The target is a transcriptional regulator from Pseudomonadota, possibly a single domain of it: MKKTAAPADSGKPIEPILPRVGLSKWAQIAPFIPMCRESWRKLGLAGKAPQPIRMSRTHSCYSNAEVHWWLQHPLGYAMAPHEGQEAA

The starting binder is a nanobody, numbered sequentially along its chain: QVQLVETGGGSVQAGDSLTLSCAASERTDNAIAMGWYRQVPGKEREPVAALNFILPIPNYADSVEGRFTISRDNAKNTMYLRMSSLKPEDTAVYYCAALRLSGDHPLAVYWGQGTQVTVSS

All structures and effects on binding are computed estimates, untested by experiment.

P58I would impair predicted recognition of the target. True?

Not true; modelled recognition improves. This CDR2 position makes no steady target contact as either proline or isoleucine. Nearby, binder I54 gains packing on target P74 and binder I57 on target Q72, while binder N59 loses its packing on target H73. Removing proline's backbone constraint may let the loop settle differently. This variant becomes the parent sequence, the best design so far and the base for further changes.

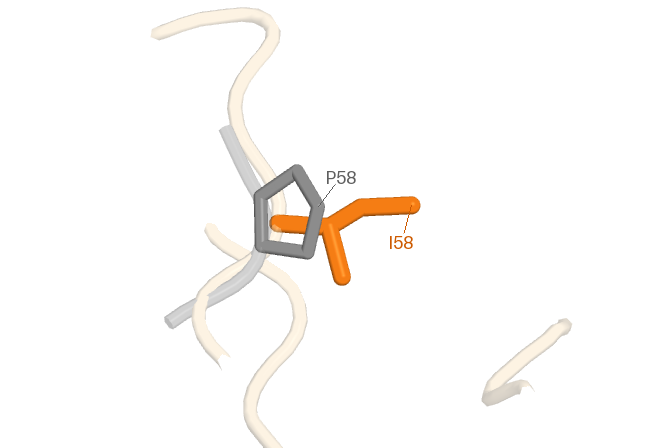
P58I, with no target residue close enough to draw; close-ups show the old side chain in gray, the new one in orange and target residues in blue. Dashes in these pictures mark polar contacts in a single prediction; some don't hold up in repeat predictions, and the text doesn't count them.

How would binding shift if the binder took on I32L?

It would probably not shift. In CDR1, isoleucine rests against target W70 and P74, whereas leucine keeps W70 and trades P74 for P34. Either hydrophobic shape seems to suit this nonpolar patch. The parent sequence keeps I32.

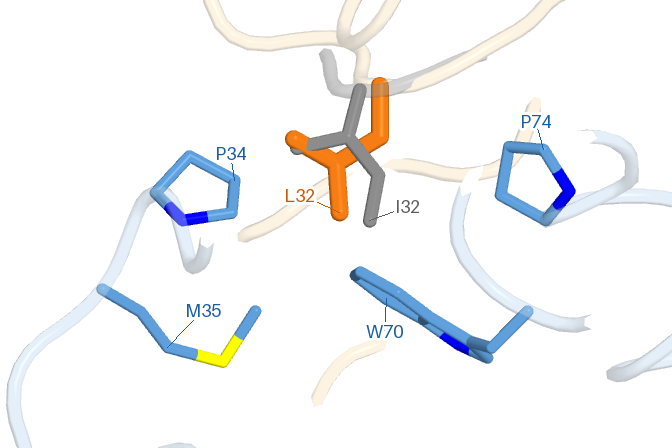
I32L beside target P34, M35, W70 and P74.

Consider L99S/V109T. Does it raise, lower or preserve predicted binding?

It lowers it. In CDR3, L99 lies against target P74, L75 and A78, and V109 against target L75 and M79. Serine and threonine only graze L75. Hydroxyl-bearing side chains probably cover this greasy helical surface poorly, though the cost cannot be divided between the two changes. Neither is kept.

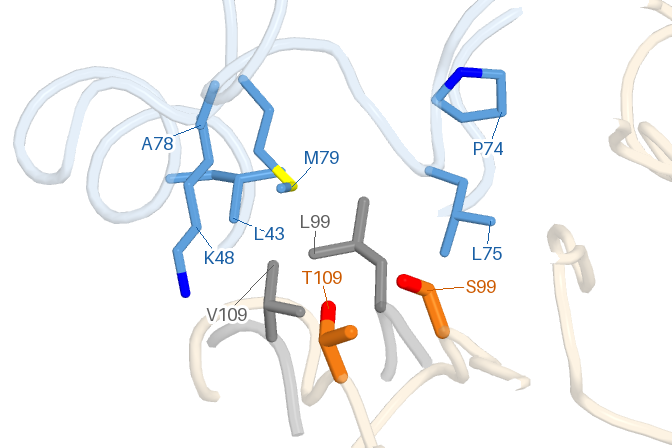
L99S/V109T with target L43, K48, P74, L75, A78 and M79.

L55V/L99N would weaken modelled recognition of the target. True?

True, recognition is predicted to suffer. In CDR2, L55 touches target L71 and Q72, but the shorter valine reaches only L71. In CDR3, N99 keeps target L75 and hydrogen-bonds to the backbone of target P74, giving up leucine's packing on P74 and A78. The new bond apparently cannot offset the combined losses, and the parent sequence stands.

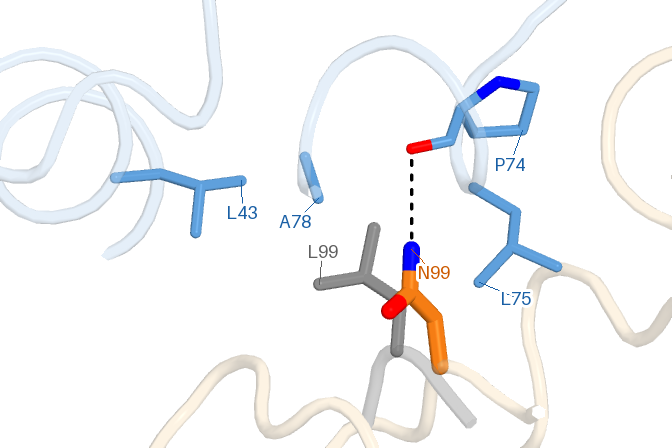
L99N among target L43, P74, L75 and A78.

What would I32T do to binding?

It would likely weaken it sharply. The CDR1 contacts with target W70 and P74 give way to a model with no reliable binding arrangement. Threonine is branched like isoleucine but smaller and polar. Since leucine is tolerated, the position seems to need hydrophobic bulk more than an exact shape. I32 stays.

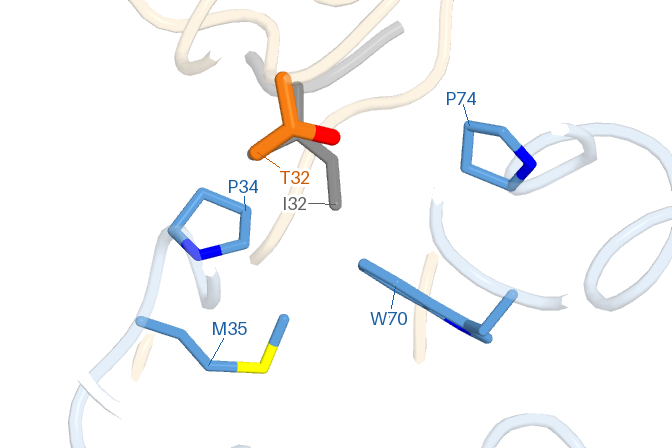
I32T near target P34, M35, W70 and P74.

Take G35N. Does predicted binding rise, fall or hold?

It falls steeply. G35, at the end of CDR1, only brushes target L75, and with asparagine the complex cannot be modelled confidently. Glycine's lack of a side chain may leave room for the target's leucine, or may support the nanobody's local fold. The change is discarded.

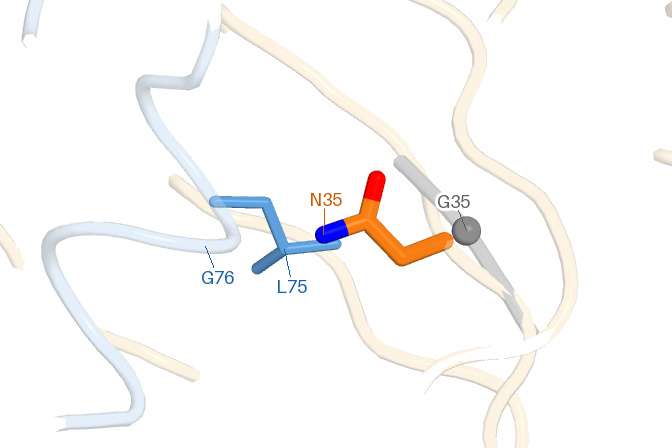
G35N, laid onto the parent sequence's pose, with target L75 and G76.

A33L would impair predicted recognition of the target. True?

True, and severely. The methyl group of A33 in CDR1 sits against target P74 and L75, while the leucine variant finds no convincing placement on the target. Leucine matches the nonpolar chemistry here, so the likelier problem is that it overfills a snug space. Alanine is retained.

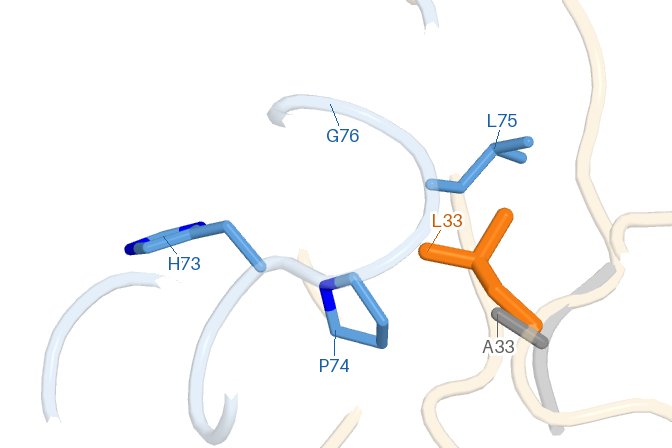
A33L, overlaid on the parent sequence's pose, beside target H73, P74, L75 and G76.

How would binding respond if the binder carried A97M?

It would likely weaken greatly. At the base of CDR3, A97 contacts target L75, and methionine extends to target M79 as well. However, binder Y37 in the framework and V109 in CDR3 both lose L75. The long side chain seems to gain its contact by displacing its neighbours' packing. The parent sequence is unchanged.

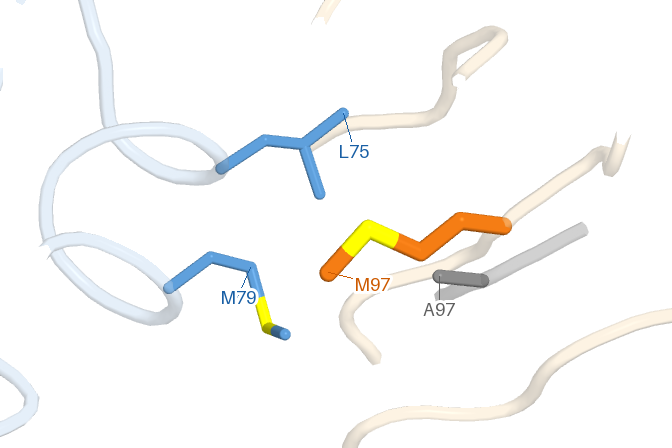
A97M with target L75 and M79.

Consider I54V. Does it raise, lower or preserve modelled binding?

It raises it. In CDR2, I54 lies against target P34, W70 and P74. Valine, one carbon smaller, keeps P34 and W70, and binder N59 regains its packing on target H73. A trimmer hydrophobic group may let the loop seat more comfortably, although the contacts alone do not settle the reason. The parent sequence now carries P58I/I54V.

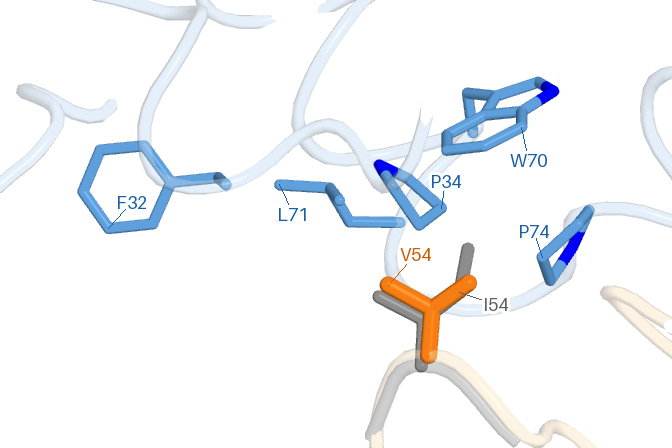
I54V among target F32, P34, W70, L71 and P74.

G35S would harm predicted recognition of the target. True?

True, modelled recognition deteriorates badly. CDR1 glycine has only a glancing contact with target L75, yet even serine leaves no dependable model of the complex. Together with the asparagine result, this suggests little room for a side chain, or a backbone that needs glycine. G35 remains.

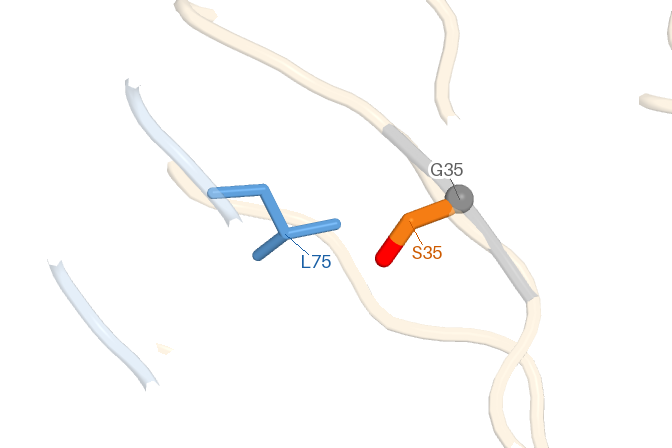
G35S, placed on the parent sequence's pose, next to target L75.

How would binding shift with N59Q?

It would likely weaken. In CDR2, asparagine packs against target H73, whereas the longer glutamine hydrogen-bonds to it, and binder I57 loses target Q72. An exposed hydrogen bond competes with water and may be worth less than the packing it replaces. This change is not adopted.

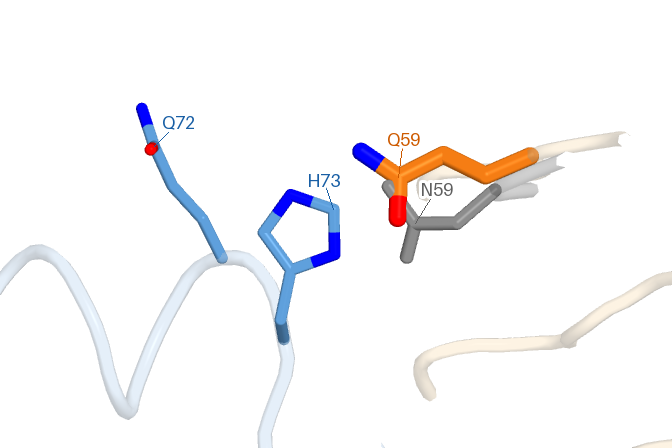
N59Q beside target Q72 and H73.

Consider M34L/A50P. Does it strengthen, weaken or preserve predicted binding?

It weakens it drastically. M34 in CDR1 skims target L75, and A50 in CDR2 skims target H73 and L75. The variant yields no trustworthy bound structure. Such light contacts explain little; proline might distort the strand leading into CDR2, or leucine might disturb the nanobody's core. Both changes are dropped.

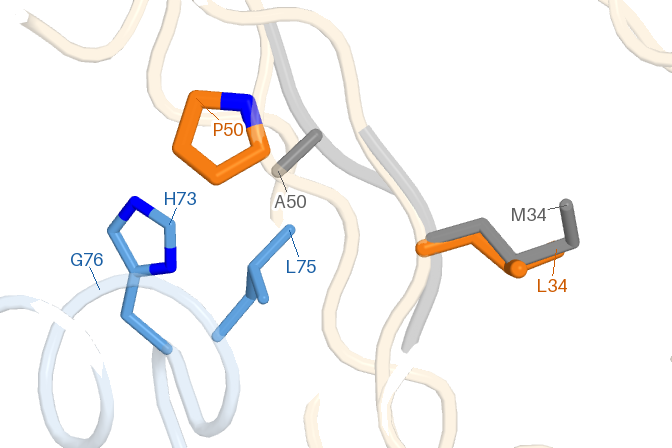
M34L/A50P, superimposed on the parent sequence's pose, with target H73, L75 and G76.

I57W/L101I would impair modelled recognition of the target. True?

True, recognition is expected to decline. In CDR2, I57 touches target Q72, but tryptophan lies against K3, A5 and A6 near the target's N-terminus. In CDR3, I101 keeps leucine's contact with target M35 and adds target L43. The binder also shifts position, perhaps to accommodate the large ring, though neither change is tested alone. The parent sequence stays as it is.

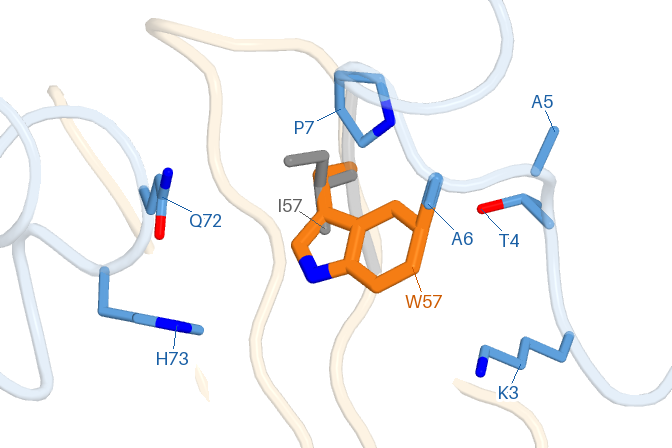
I57W, with the old binder laid onto the new pose, near target K3, T4, A5, A6, P7, Q72 and H73.

What would happen to binding if the binder took on A33I/V109W?

It would probably weaken a great deal. In the parent sequence, CDR1's A33 contacts target L75 and CDR3's V109 contacts target M79. With both enlarged, no credible docked arrangement emerges. Crowding at position 33 would echo A33L, so the result says little about tryptophan at 109. Neither change carries forward.

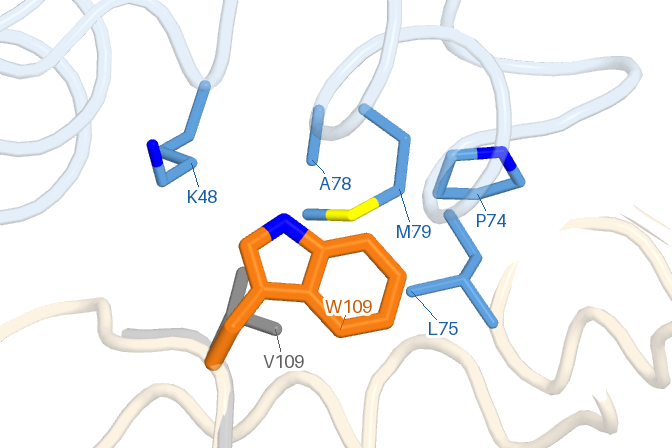
A33I/V109W, shown at position 109 on the parent sequence's pose, with target K48, P74, L75, A78 and M79.

Take N52L. Does it raise, lower or preserve computed binding?

It lowers it substantially. N52 in CDR2 hydrogen-bonds to the backbone of target L71 and Q72 and rests on target P74. With leucine, the model cannot place the binder with confidence. Leucine is similar in size but cannot make those bonds, which suggests that the amide anchors CDR2 to this turn of helix. N52 is kept.

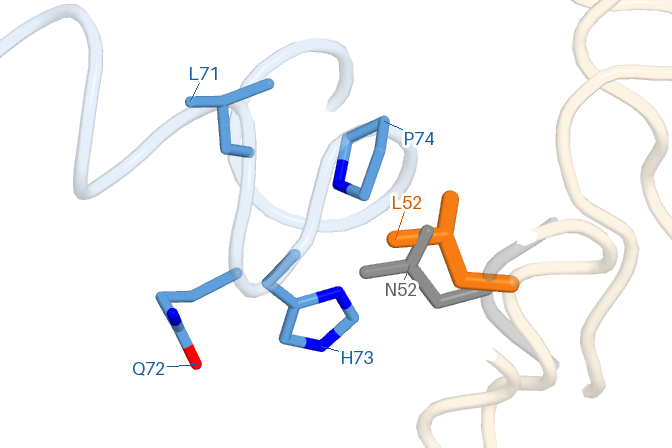
N52L, laid over the parent sequence's pose, beside target L71, Q72, H73 and P74.

N59L/L107P would impair predicted recognition of the target. True?

Not true; recognition is predicted to improve. In CDR2, L59 retains asparagine's packing on target H73 and adds target M1 and K3. In CDR3, L107 has no lasting contact in the parent sequence, whereas proline meets target K42 and L43. Binder I32 also gains target L43 and binder L99 gains target K48, while binder L55 loses target Q72. Broader nonpolar packing, including on lysine's carbon chain, and a stiffer CDR3 may both help, but their shares are unknown. Both changes join the parent sequence.

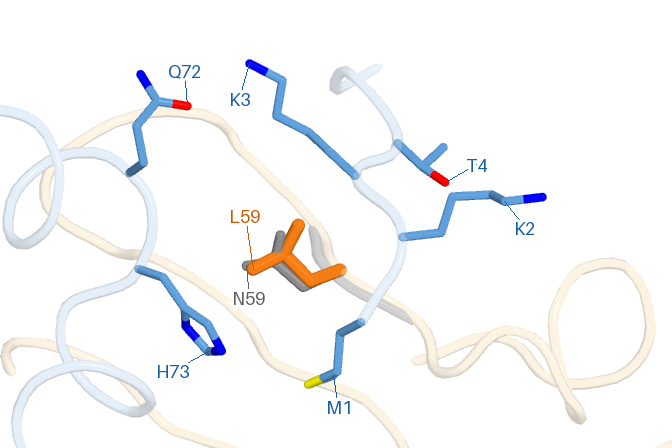
N59L, with the old binder laid onto the new pose, among target M1, K2, K3, T4, Q72 and H73.

How would binding shift if the binder took on V109E?

It would likely weaken sharply. In CDR3, valine covers target L75 and M79. Glutamate keeps L75 and loses M79, forming a salt bridge with target K48 and a hydrogen bond to the backbone of target G76. Elsewhere, binder I32 trades target L43 for P34, binder Y37 hydrogen-bonds to the target's L75 backbone, and binder L55 regains target Q72, while binder I57 loses Q72 and binder L59 loses target H73. The new polar bonds apparently cannot repay the lost packing and the cost of placing a charge against a greasy surface. V109 stays.

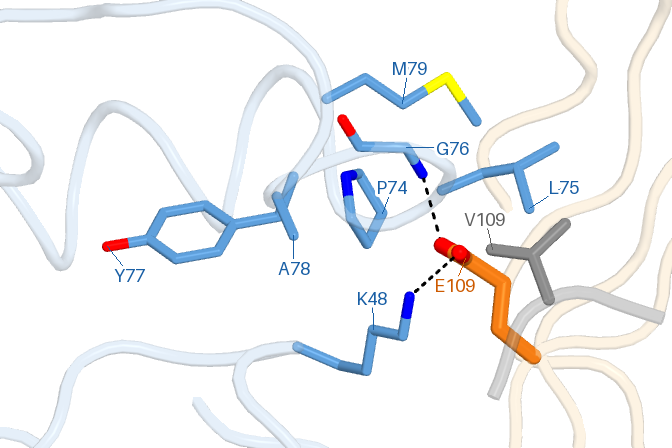
V109E with target K48, P74, L75, G76, Y77, A78 and M79.

The best design overall carries I54V/P58I/N59L/L107P. It is predicted to bind far better than the starting nanobody, with moderate confidence in the modelled interface.

Its sequence is: QVQLVETGGGSVQAGDSLTLSCAASERTDNAIAMGWYRQVPGKEREPVAALNFVLPIILYADSVEGRFTISRDNAKNTMYLRMSSLKPEDTAVYYCAALRLSGDHPPAVYWGQGTQVTVSS

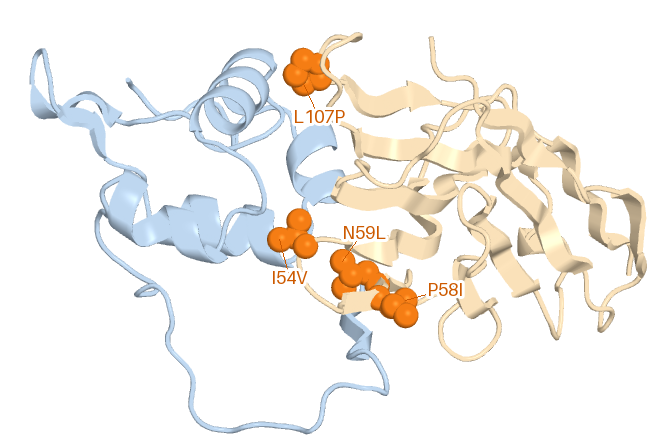
The whole final complex, with the target in pale blue, the binder in pale orange and side chains that differ from the start as orange spheres.

The predictions favor a mostly hydrophobic binder face over the target's helical stretch from W70 to M79. That means isoleucine or leucine at binder 32 against target W70, valine at binder 54 against target P34 and W70, and nonpolar side chains at binder 99 and 109 over target P74, L75, A78 and M79, alongside framework Y37 and W111. The main polar anchor is binder N52, bonded to the backbone of target L71 and Q72. At the edges, the models favor isoleucine over proline at binder 58, and L59 and P107 as a pair, reaching the target's N-terminus and its K42 and L43.

Near target L75, the predictions favor keeping binder A33, G35 and A97 small. They argue against adding bulk there, removing the amide at binder 52, or exchanging close nonpolar packing for polar groups, even when those groups form a new hydrogen bond or salt bridge.